Fitting an antibody to the acidic helices of a DUF4259 protein

How does an antibody grip a surface crowded with negative charge? This site on a DUF4259 domain-containing protein from Streptomycetaceae is mostly helical, with aspartates and glutamates surrounding small hydrophobic patches. Covering those patches takes water away from nearby carboxylates, which is costly unless the binder offers them new partners.

All structures and binding effects described here are computed, and none has been measured.

Target sequence: MGTWGTGPFDNDAAADFADALDDAEPEEREALIRGVLTRTVNATGWLIEEQEAVAAAALVAAQCPGGDLVDTADGPEEPMPVFSDDLRELADKALARIMSDETGSASNWVDPENGKQWQAGLNRLRAVLAPPERSIPLFDVGP

Starting antibody Fv: VH: QVQLVQSGAEVKKPGASVKVSCKASGYIPSFRKIHWVRQAPGQGLEWMGYIIPGFGITKYNEKFKGKATMTSDTSASTAYMELSSLRSDDTAVYYCARKEHQGKGLAYWGQGTTVTVSS VL: DIVMTQSPSTLSASVGDRVTITCKASQSIGSSLAWYQQKPGKAPKLLISDASSLQSGVPSRFSGSGSGTEFTLTISSLQPDDFATYFCQQYYSSSLTFGQGTKLEIK

Predicted complex (target, then binder):
Amino acid sequence: MGTWGTGPFDNDAAADFADALDDAEPEEREALIRGVLTRTVNATGWLIEEQEAVAAAALVAAQCPGGDLVDTADGPEEPMPVFSDDLRELADKALARIMSDETGSASNWVDPENGKQWQAGLNRLRAVLAPPERSIPLFDVGP
Amino acid sequence: QVQLVQSGAEVKKPGASVKVSCKASGYIPSFRKIHWVRQAPGQGLEWMGYIIPGFGITKYNEKFKGKATMTSDTSASTAYMELSSLRSDDTAVYYCARKEHQGKGLAYWGQGTTVTVSS
Amino acid sequence: DIVMTQSPSTLSASVGDRVTITCKASQSIGSSLAWYQQKPGKAPKLLISDASSLQSGVPSRFSGSGSGTEFTLTISSLQPDDFATYFCQQYYSSSLTFGQGTKLEIK
């Protein structure tokens, strides 16, 4: 089977990644997320972890202001650690790389309306990860 | 649909090293654990550790730290286990194994690699 | 380490018998337990995960039960193909451990 919706965890690859995160030690989880994002950003050819990278970016976005929680049955059941701050930028870059890829399997939607929904979802994640040119006071909310 | 194919049997002398390979048919996800399990002749199953390919993240059973070194080559869809300073009690069948997608048990096993250490 | 202790170590039985193999964990593992069958010269075959969930293709005469620290594997009517060694294995910890095995022999 493979894909049953346009959400970050609505596919077998993302669900398998969620299971792997649950199976990992808590201290291994950030590294798994960083890894799929890094390999996606640095890919010079085919994207082979595109769906896993979208799932990873959704988990990073869930920890950001304005981010939605990932609480679907196909997402991870175990808690994620508090991610390092640099993962926001890495996740945004990975999504940018995915959205620019004309040959990736995740961009080949049979139904064009699903493709539009998928892209809109990625854009929402990017808006959370890297808000448009707006200075956010680093210390206004304290500490 | 995952098949794990291991390298062939090895006969080694004490003090030598051996490197066992475990090749997955098709793609090995960089984030999935590949486990190694040993079985000495007439004995039970003994977990040796795992590797998470792509990052070389490993966890070893304490018994095998310093004996076993696990590595991977994601581009070749292959995991490796090297045994160093071989002794006769390293004689065993060595298996690689992994979980099924969304499964909890080790559903996929290599055929095993027999390593015999004799003088 | 979570120690898994199987009993008995060897079991002699006849075709048609109901047999039960017990596995005890040194601490609670919830239902994070798998059972394997192994025949001589072959890799282990996963029979049951999550203490009681049969793997696809495994005959319904196999069943598993238990939670916490005590688990059983039951074969309701032994067939010739069932003479093998059986292992329990916990995956509650990422450091997996197996029971020592139960050899099921023809009587």

Antibody residues are marked HC for heavy chain or LC for light chain, and numbered sequentially along each chain. Every mutant is built on the running best and compared with it, beginning with the starting design.

Q: Could you check whether HC Y50→H/K59→Y gives the target a stronger partner than the running best?

A: No, a weaker one is predicted. In the running best, HC Y50 hydrogen-bonds to target E28 and HC K59 forms a salt bridge with target E25. The mutant cannot be placed reliably. Shorter reach at one position or lost charge at the other could be responsible.

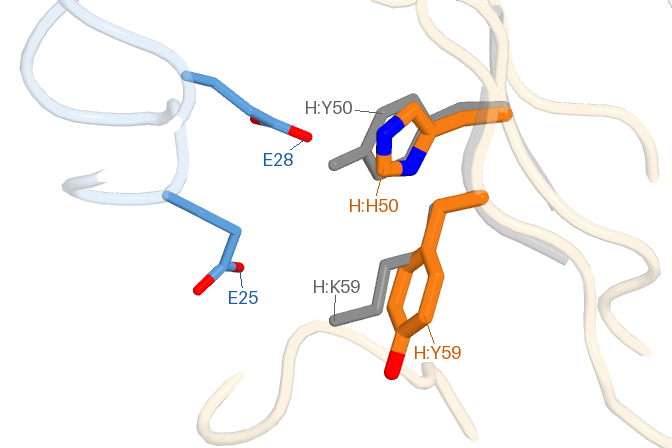
HC Y50→H/K59→Y beside target E25 and E28, with old side chains gray, new ones orange and target residues blue. In every panel, a dashed line is a polar contact in that particular model; the discussion ignores those that don't recur across predictions.

Q: True or false: HC Y50→R weakens binding.

A: True, predicted binding is far weaker. Arginine looks like a natural partner for target E28, yet no dependable pose emerges. Positive charge apparently cannot replace a rigid ring holding a hydroxyl beside that glutamate.

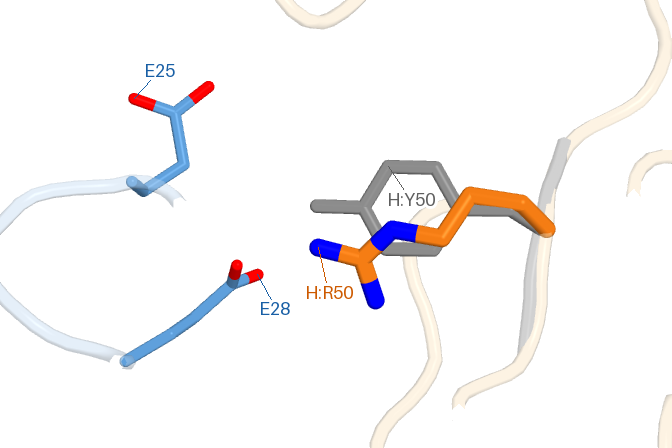
HC Y50→R, overlaid on the earlier pose, near target E25 and E28.

Q: How would you tag HC R32→P/K33→F: better, worse or tie?

A: Worse, by a large predicted margin. HC R32 and K33 form salt bridges with target D16 and D23, respectively. The mutant's placement is uncertain, but neither replacement is charged, and proline may also distort the loop.

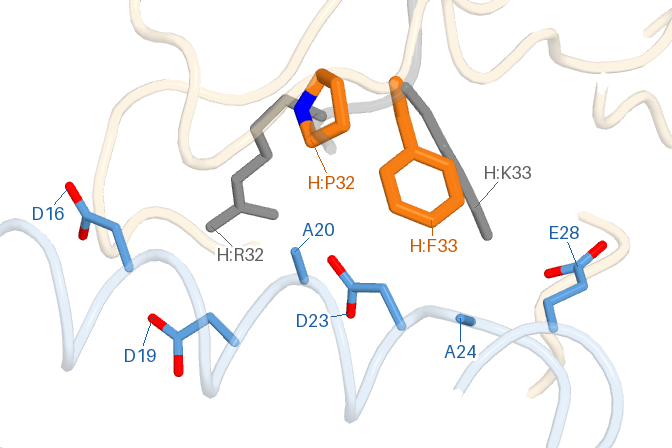
HC R32→P/K33→F with target D16, D19, A20 and D23.

Q: Does HC Y27→W/I52→N give the target a stronger partner?

A: No, a much weaker one is expected. HC Y27 rests against target I48, and HC I52 against target L32. Tryptophan may crowd the first contact, and polar asparagine may suit the second poorly. With paired changes and no trustworthy pose, the cause stays open.

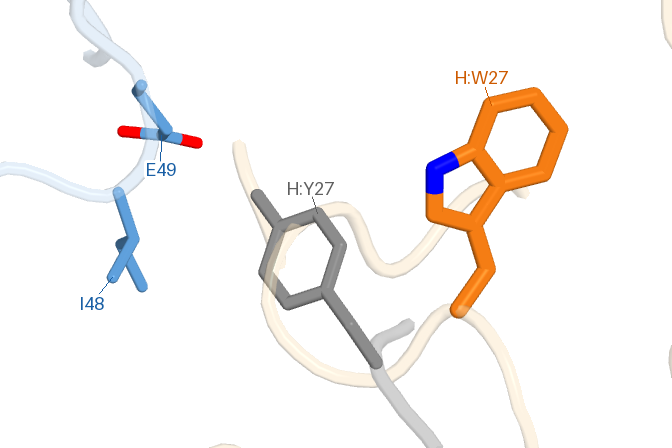
HC Y27→W, overlaid on the earlier pose, near target I48 and E49.

Q: True or false: HC H101→F makes the antibody a weaker binder.

A: False, it is predicted to bind more strongly and becomes the running best. Histidine hydrogen-bonds to target D16. Phenylalanine gives up that bond but lies against both target A15 and D16, while HC I57 gains contact with target A31. Covering this stretch of helix seems to be worth more than the hydrogen bond.

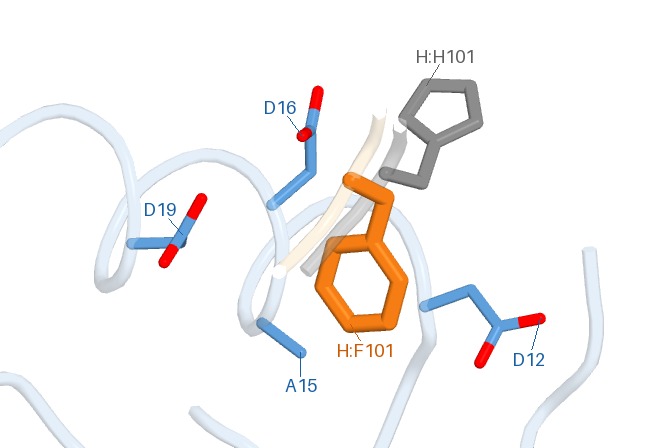
HC H101→F with target D12, A15, D16 and D19.

Q: Better, worse or tie: which fits HC Y50→D?

A: Worse, and greatly so in the prediction. No reliable pose is found, but aspartate would replace a hydrogen-bond donor with a negative charge near target E28. Repulsion is plausible, though arginine's poor showing suggests that losing the tyrosine itself matters too.

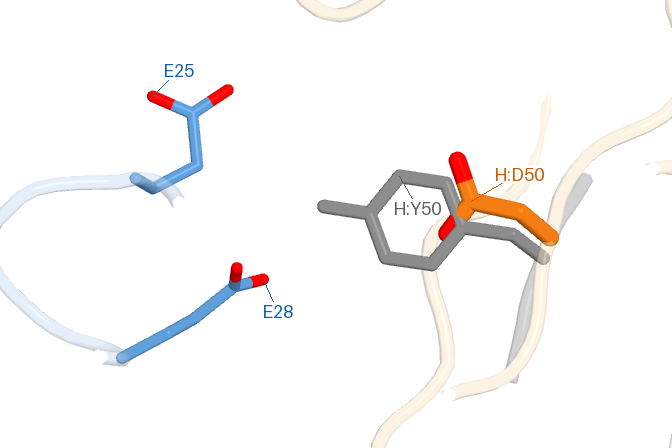
HC Y50→D beside target E25 and E28.

Q: Could you check whether HC F101→Y makes a stronger partner?

A: No, the prediction is about equivalent, so HC F101 stays. Both rings cover target A15 and D16, and the added hydroxyl finds no evident partner. The ring appears to do the work.

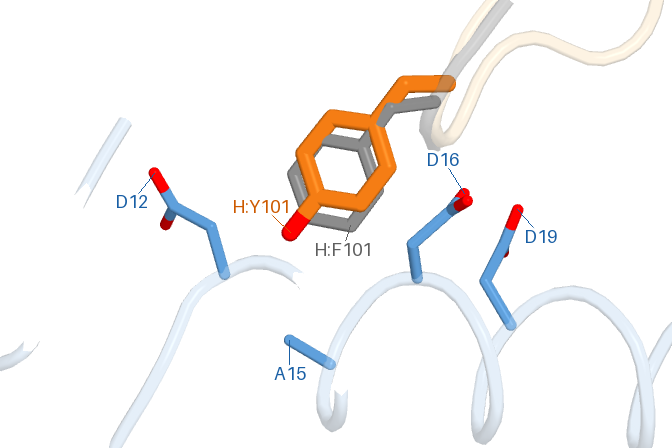
HC F101→Y with target D12, A15, D16 and D19.

Q: True or false: HC I57→S loosens the antibody's hold.

A: True, modelled binding falls sharply. HC I57 sits against target E28 and A31. The mutant's geometry is unresolved, but a small, polar serine probably cannot supply the same nonpolar cover.

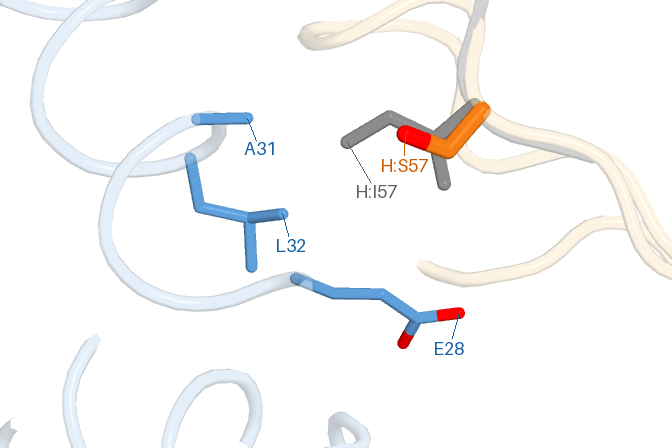
HC I57→S, overlaid on the earlier pose, near target E28, A31 and L32.

Q: Which tag suits HC G54→I/F55→Y: better, worse or tie?

A: Worse, with a large predicted loss and no convincing pose. In the running best, HC G54 grazes target R39, and HC F55 lies across target A31, R34 and G35. Alanine and glycine let a ring approach the helix closely, so extra bulk from either change may be hard to accommodate.

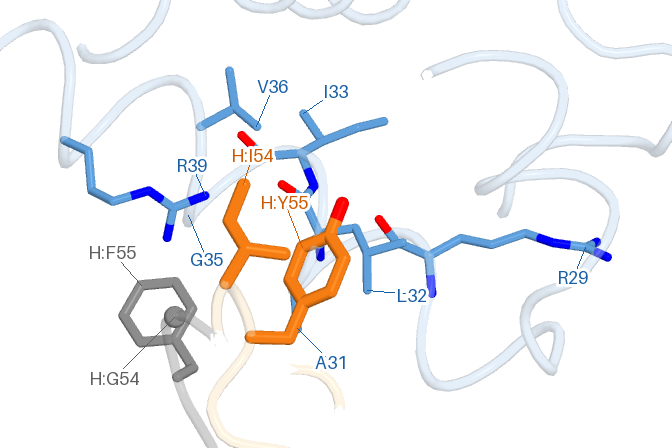
HC G54→I/F55→Y, overlaid on the earlier pose, near target A31, L32, G35 and R39.

Q: Does HC Q102→K offer the target a stronger partner than the running best?

A: Yes, a stronger one is predicted, and the change is carried forward. Lysine keeps the backbone hydrogen bond to target D19 and adds a salt bridge to target E77, a likely source of the gain.

Other contacts shift too. The HC G54 backbone now bonds to target R39, HC K99 presses against target D23, and HC F101 reaches target D19. Meanwhile, HC K59 loses its bridge to target E25, and HC F55 and I57 leave target R34 and A31, respectively.

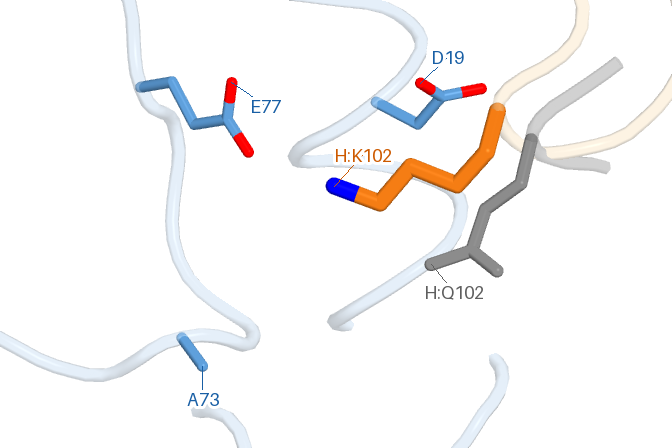
HC Q102→K with target D19, A73 and E77.

Q: True or false: HC I52→A/F55→Q makes a weaker binder.

A: True, it is computed to be far weaker. Alanine no longer reaches target L32. Glutamine trades the ring's contacts with target A31, L32, G35 and R39 for hydrogen bonds to target R39 and E49, and HC G54 loses its backbone bond. The new polar contacts seem a poor exchange for covering the hydrophobic patch.

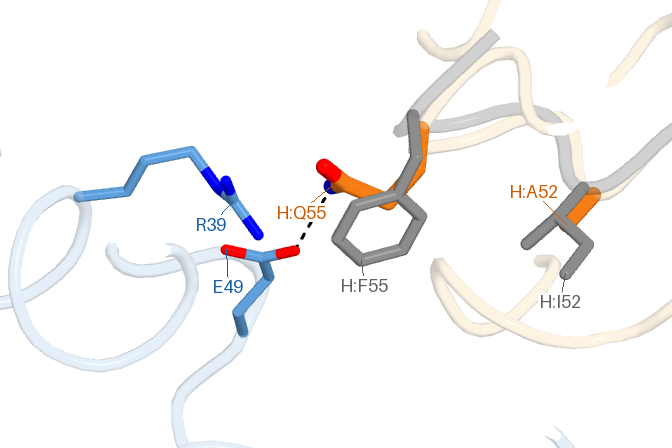
HC I52→A/F55→Q near target R39 and E49, with the old binder overlaid on the new pose.

Q: Would you tag HC S30→F/R32→K better, worse or tie?

A: Worse, according to the prediction. Phenylalanine touches target R39, I48 and E49 but gives up serine's hydrogen bonds to the charged pair. Lysine keeps arginine's salt bridges to target D16 and D19, yet loses the bond to the target D16 backbone and the contact with target A20. Arginine may offer more than charge here, although either change could explain the drop.

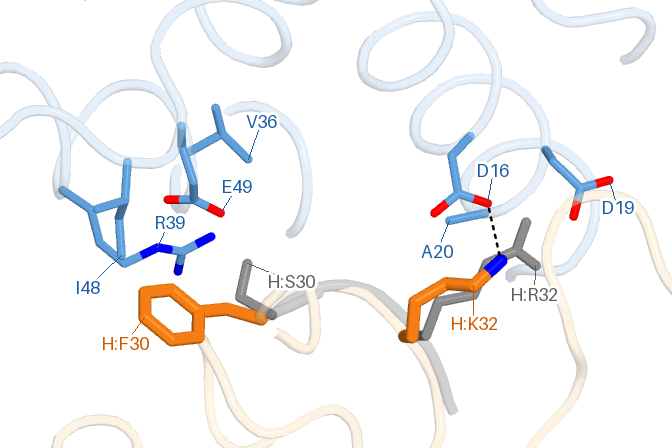
HC S30→F/R32→K with target D16, D19, A20, R39, I48 and E49.

Q: Could you check whether HC S30→Q yields a stronger partner?

A: No, expected binding barely shifts, so serine stays. Glutamine drops the hydrogen bonds to target R39 and E49 and makes no lasting contact. Nearby, HC F31 moves from target D16 to V36, HC R32 loses its bond to the target backbone, and HC K33 gains a bridge to target E25. Either serine's bonds matter little or the rearrangement compensates.

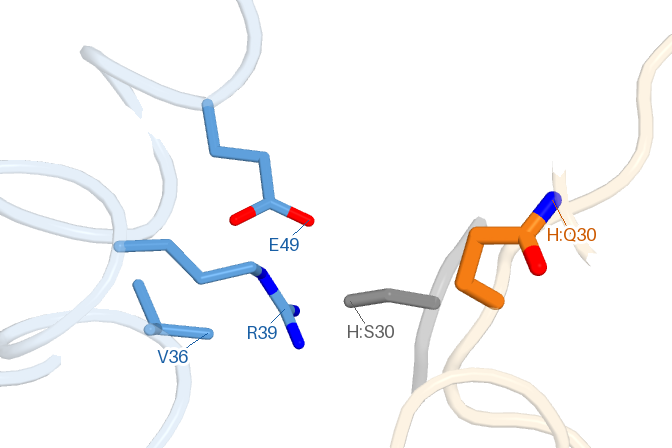
HC S30→Q beside target V36, R39 and E49.

Q: True or false: HC R32→Y/K33→F weakens binding.

A: True, and the predicted loss is large. Tyrosine makes no stable contact, forfeiting the bridges to target D16 and D19. Phenylalanine covers target A20, D23 and A24 but cannot donate lysine's bond to the target D23 backbone. HC S30 also loses its hydrogen bonds. New contacts from HC Y27 and P29 to target D16 apparently cannot make up the difference.

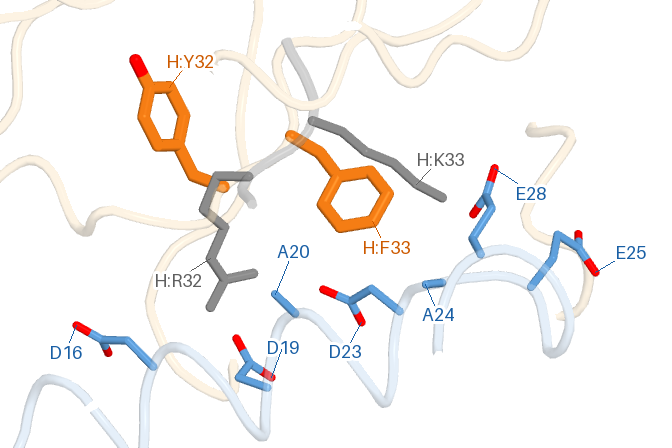
HC R32→Y/K33→F with target D16, D19, A20, D23 and A24.

Q: Better, worse or tie: where does HC F31→Y/E100→K belong?

A: Better, by prediction, and both changes are kept. Tyrosine retains the ring's contacts with target D16, F17, A20 and E52, touches target L32, and adds hydrogen bonds to target D16 and E52. HC position 100 only brushes target D19 before and after, but reversing its charge may ease repulsion from the acidic surface. Neither change is tested alone, so the credit cannot be divided.

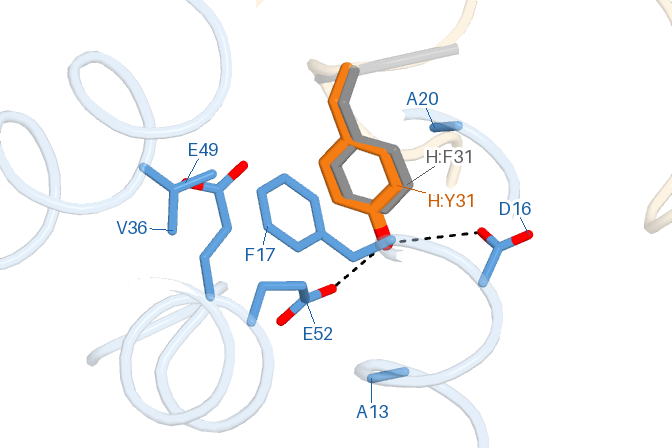
HC F31→Y with target D16, F17, A20 and E52.

The overall best design carries HC F31→Y/E100→K/H101→F/Q102→K. It is predicted to bind far better than the start, with a confidently modelled interface.

Final sequence: VH: QVQLVQSGAEVKKPGASVKVSCKASGYIPSYRKIHWVRQAPGQGLEWMGYIIPGFGITKYNEKFKGKATMTSDTSASTAYMELSSLRSDDTAVYYCARKKFKGKGLAYWGQGTTVTVSS VL: DIVMTQSPSTLSASVGDRVTITCKASQSIGSSLAWYQQKPGKAPKLLISDASSLQSGVPSRFSGSGSGTEFTLTISSLQPDDFATYFCQQYYSSSLTFGQGTKLEIK

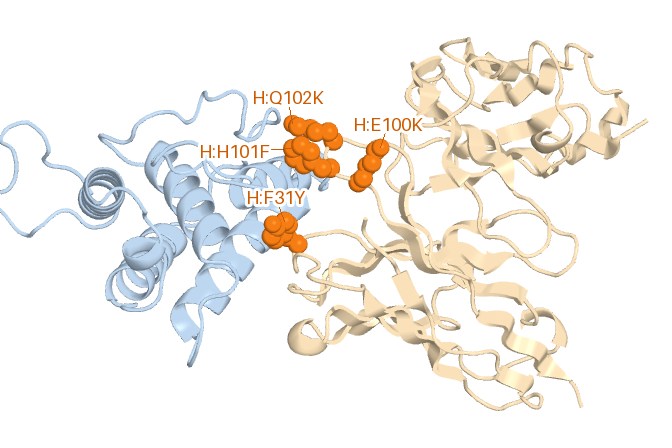
The final complex, with the target pale blue, the binder pale orange and side chains that differ from the start as orange spheres.

The predictions favor positive side chains facing this target's acids: HC R32 at target D16 and D19, and HC K33 and K99 at target D23. Lysine is also favored at HC position 102, although the final model retains its backbone bond to target D19 without the bridge to target E77.

They also favor aromatic rings against the helices. HC Y31 and Y50 combine packing with hydrogen bonds to carboxylates, while phenylalanine and tyrosine serve about equally at HC position 101. The patch around target A31, L32 and G35 suits hydrophobic HC I52, F55 and I57, with a small HC G54 alongside. HC Y27 on target I48 and LC S94 on target E25 extend the interface, and HC position 30 accepts serine or glutamine.

The changes to avoid, on these predictions, are replacing HC Y50, removing the charges at HC R32 and K33 together, and putting small or polar side chains in place of those covering the hydrophobic patch.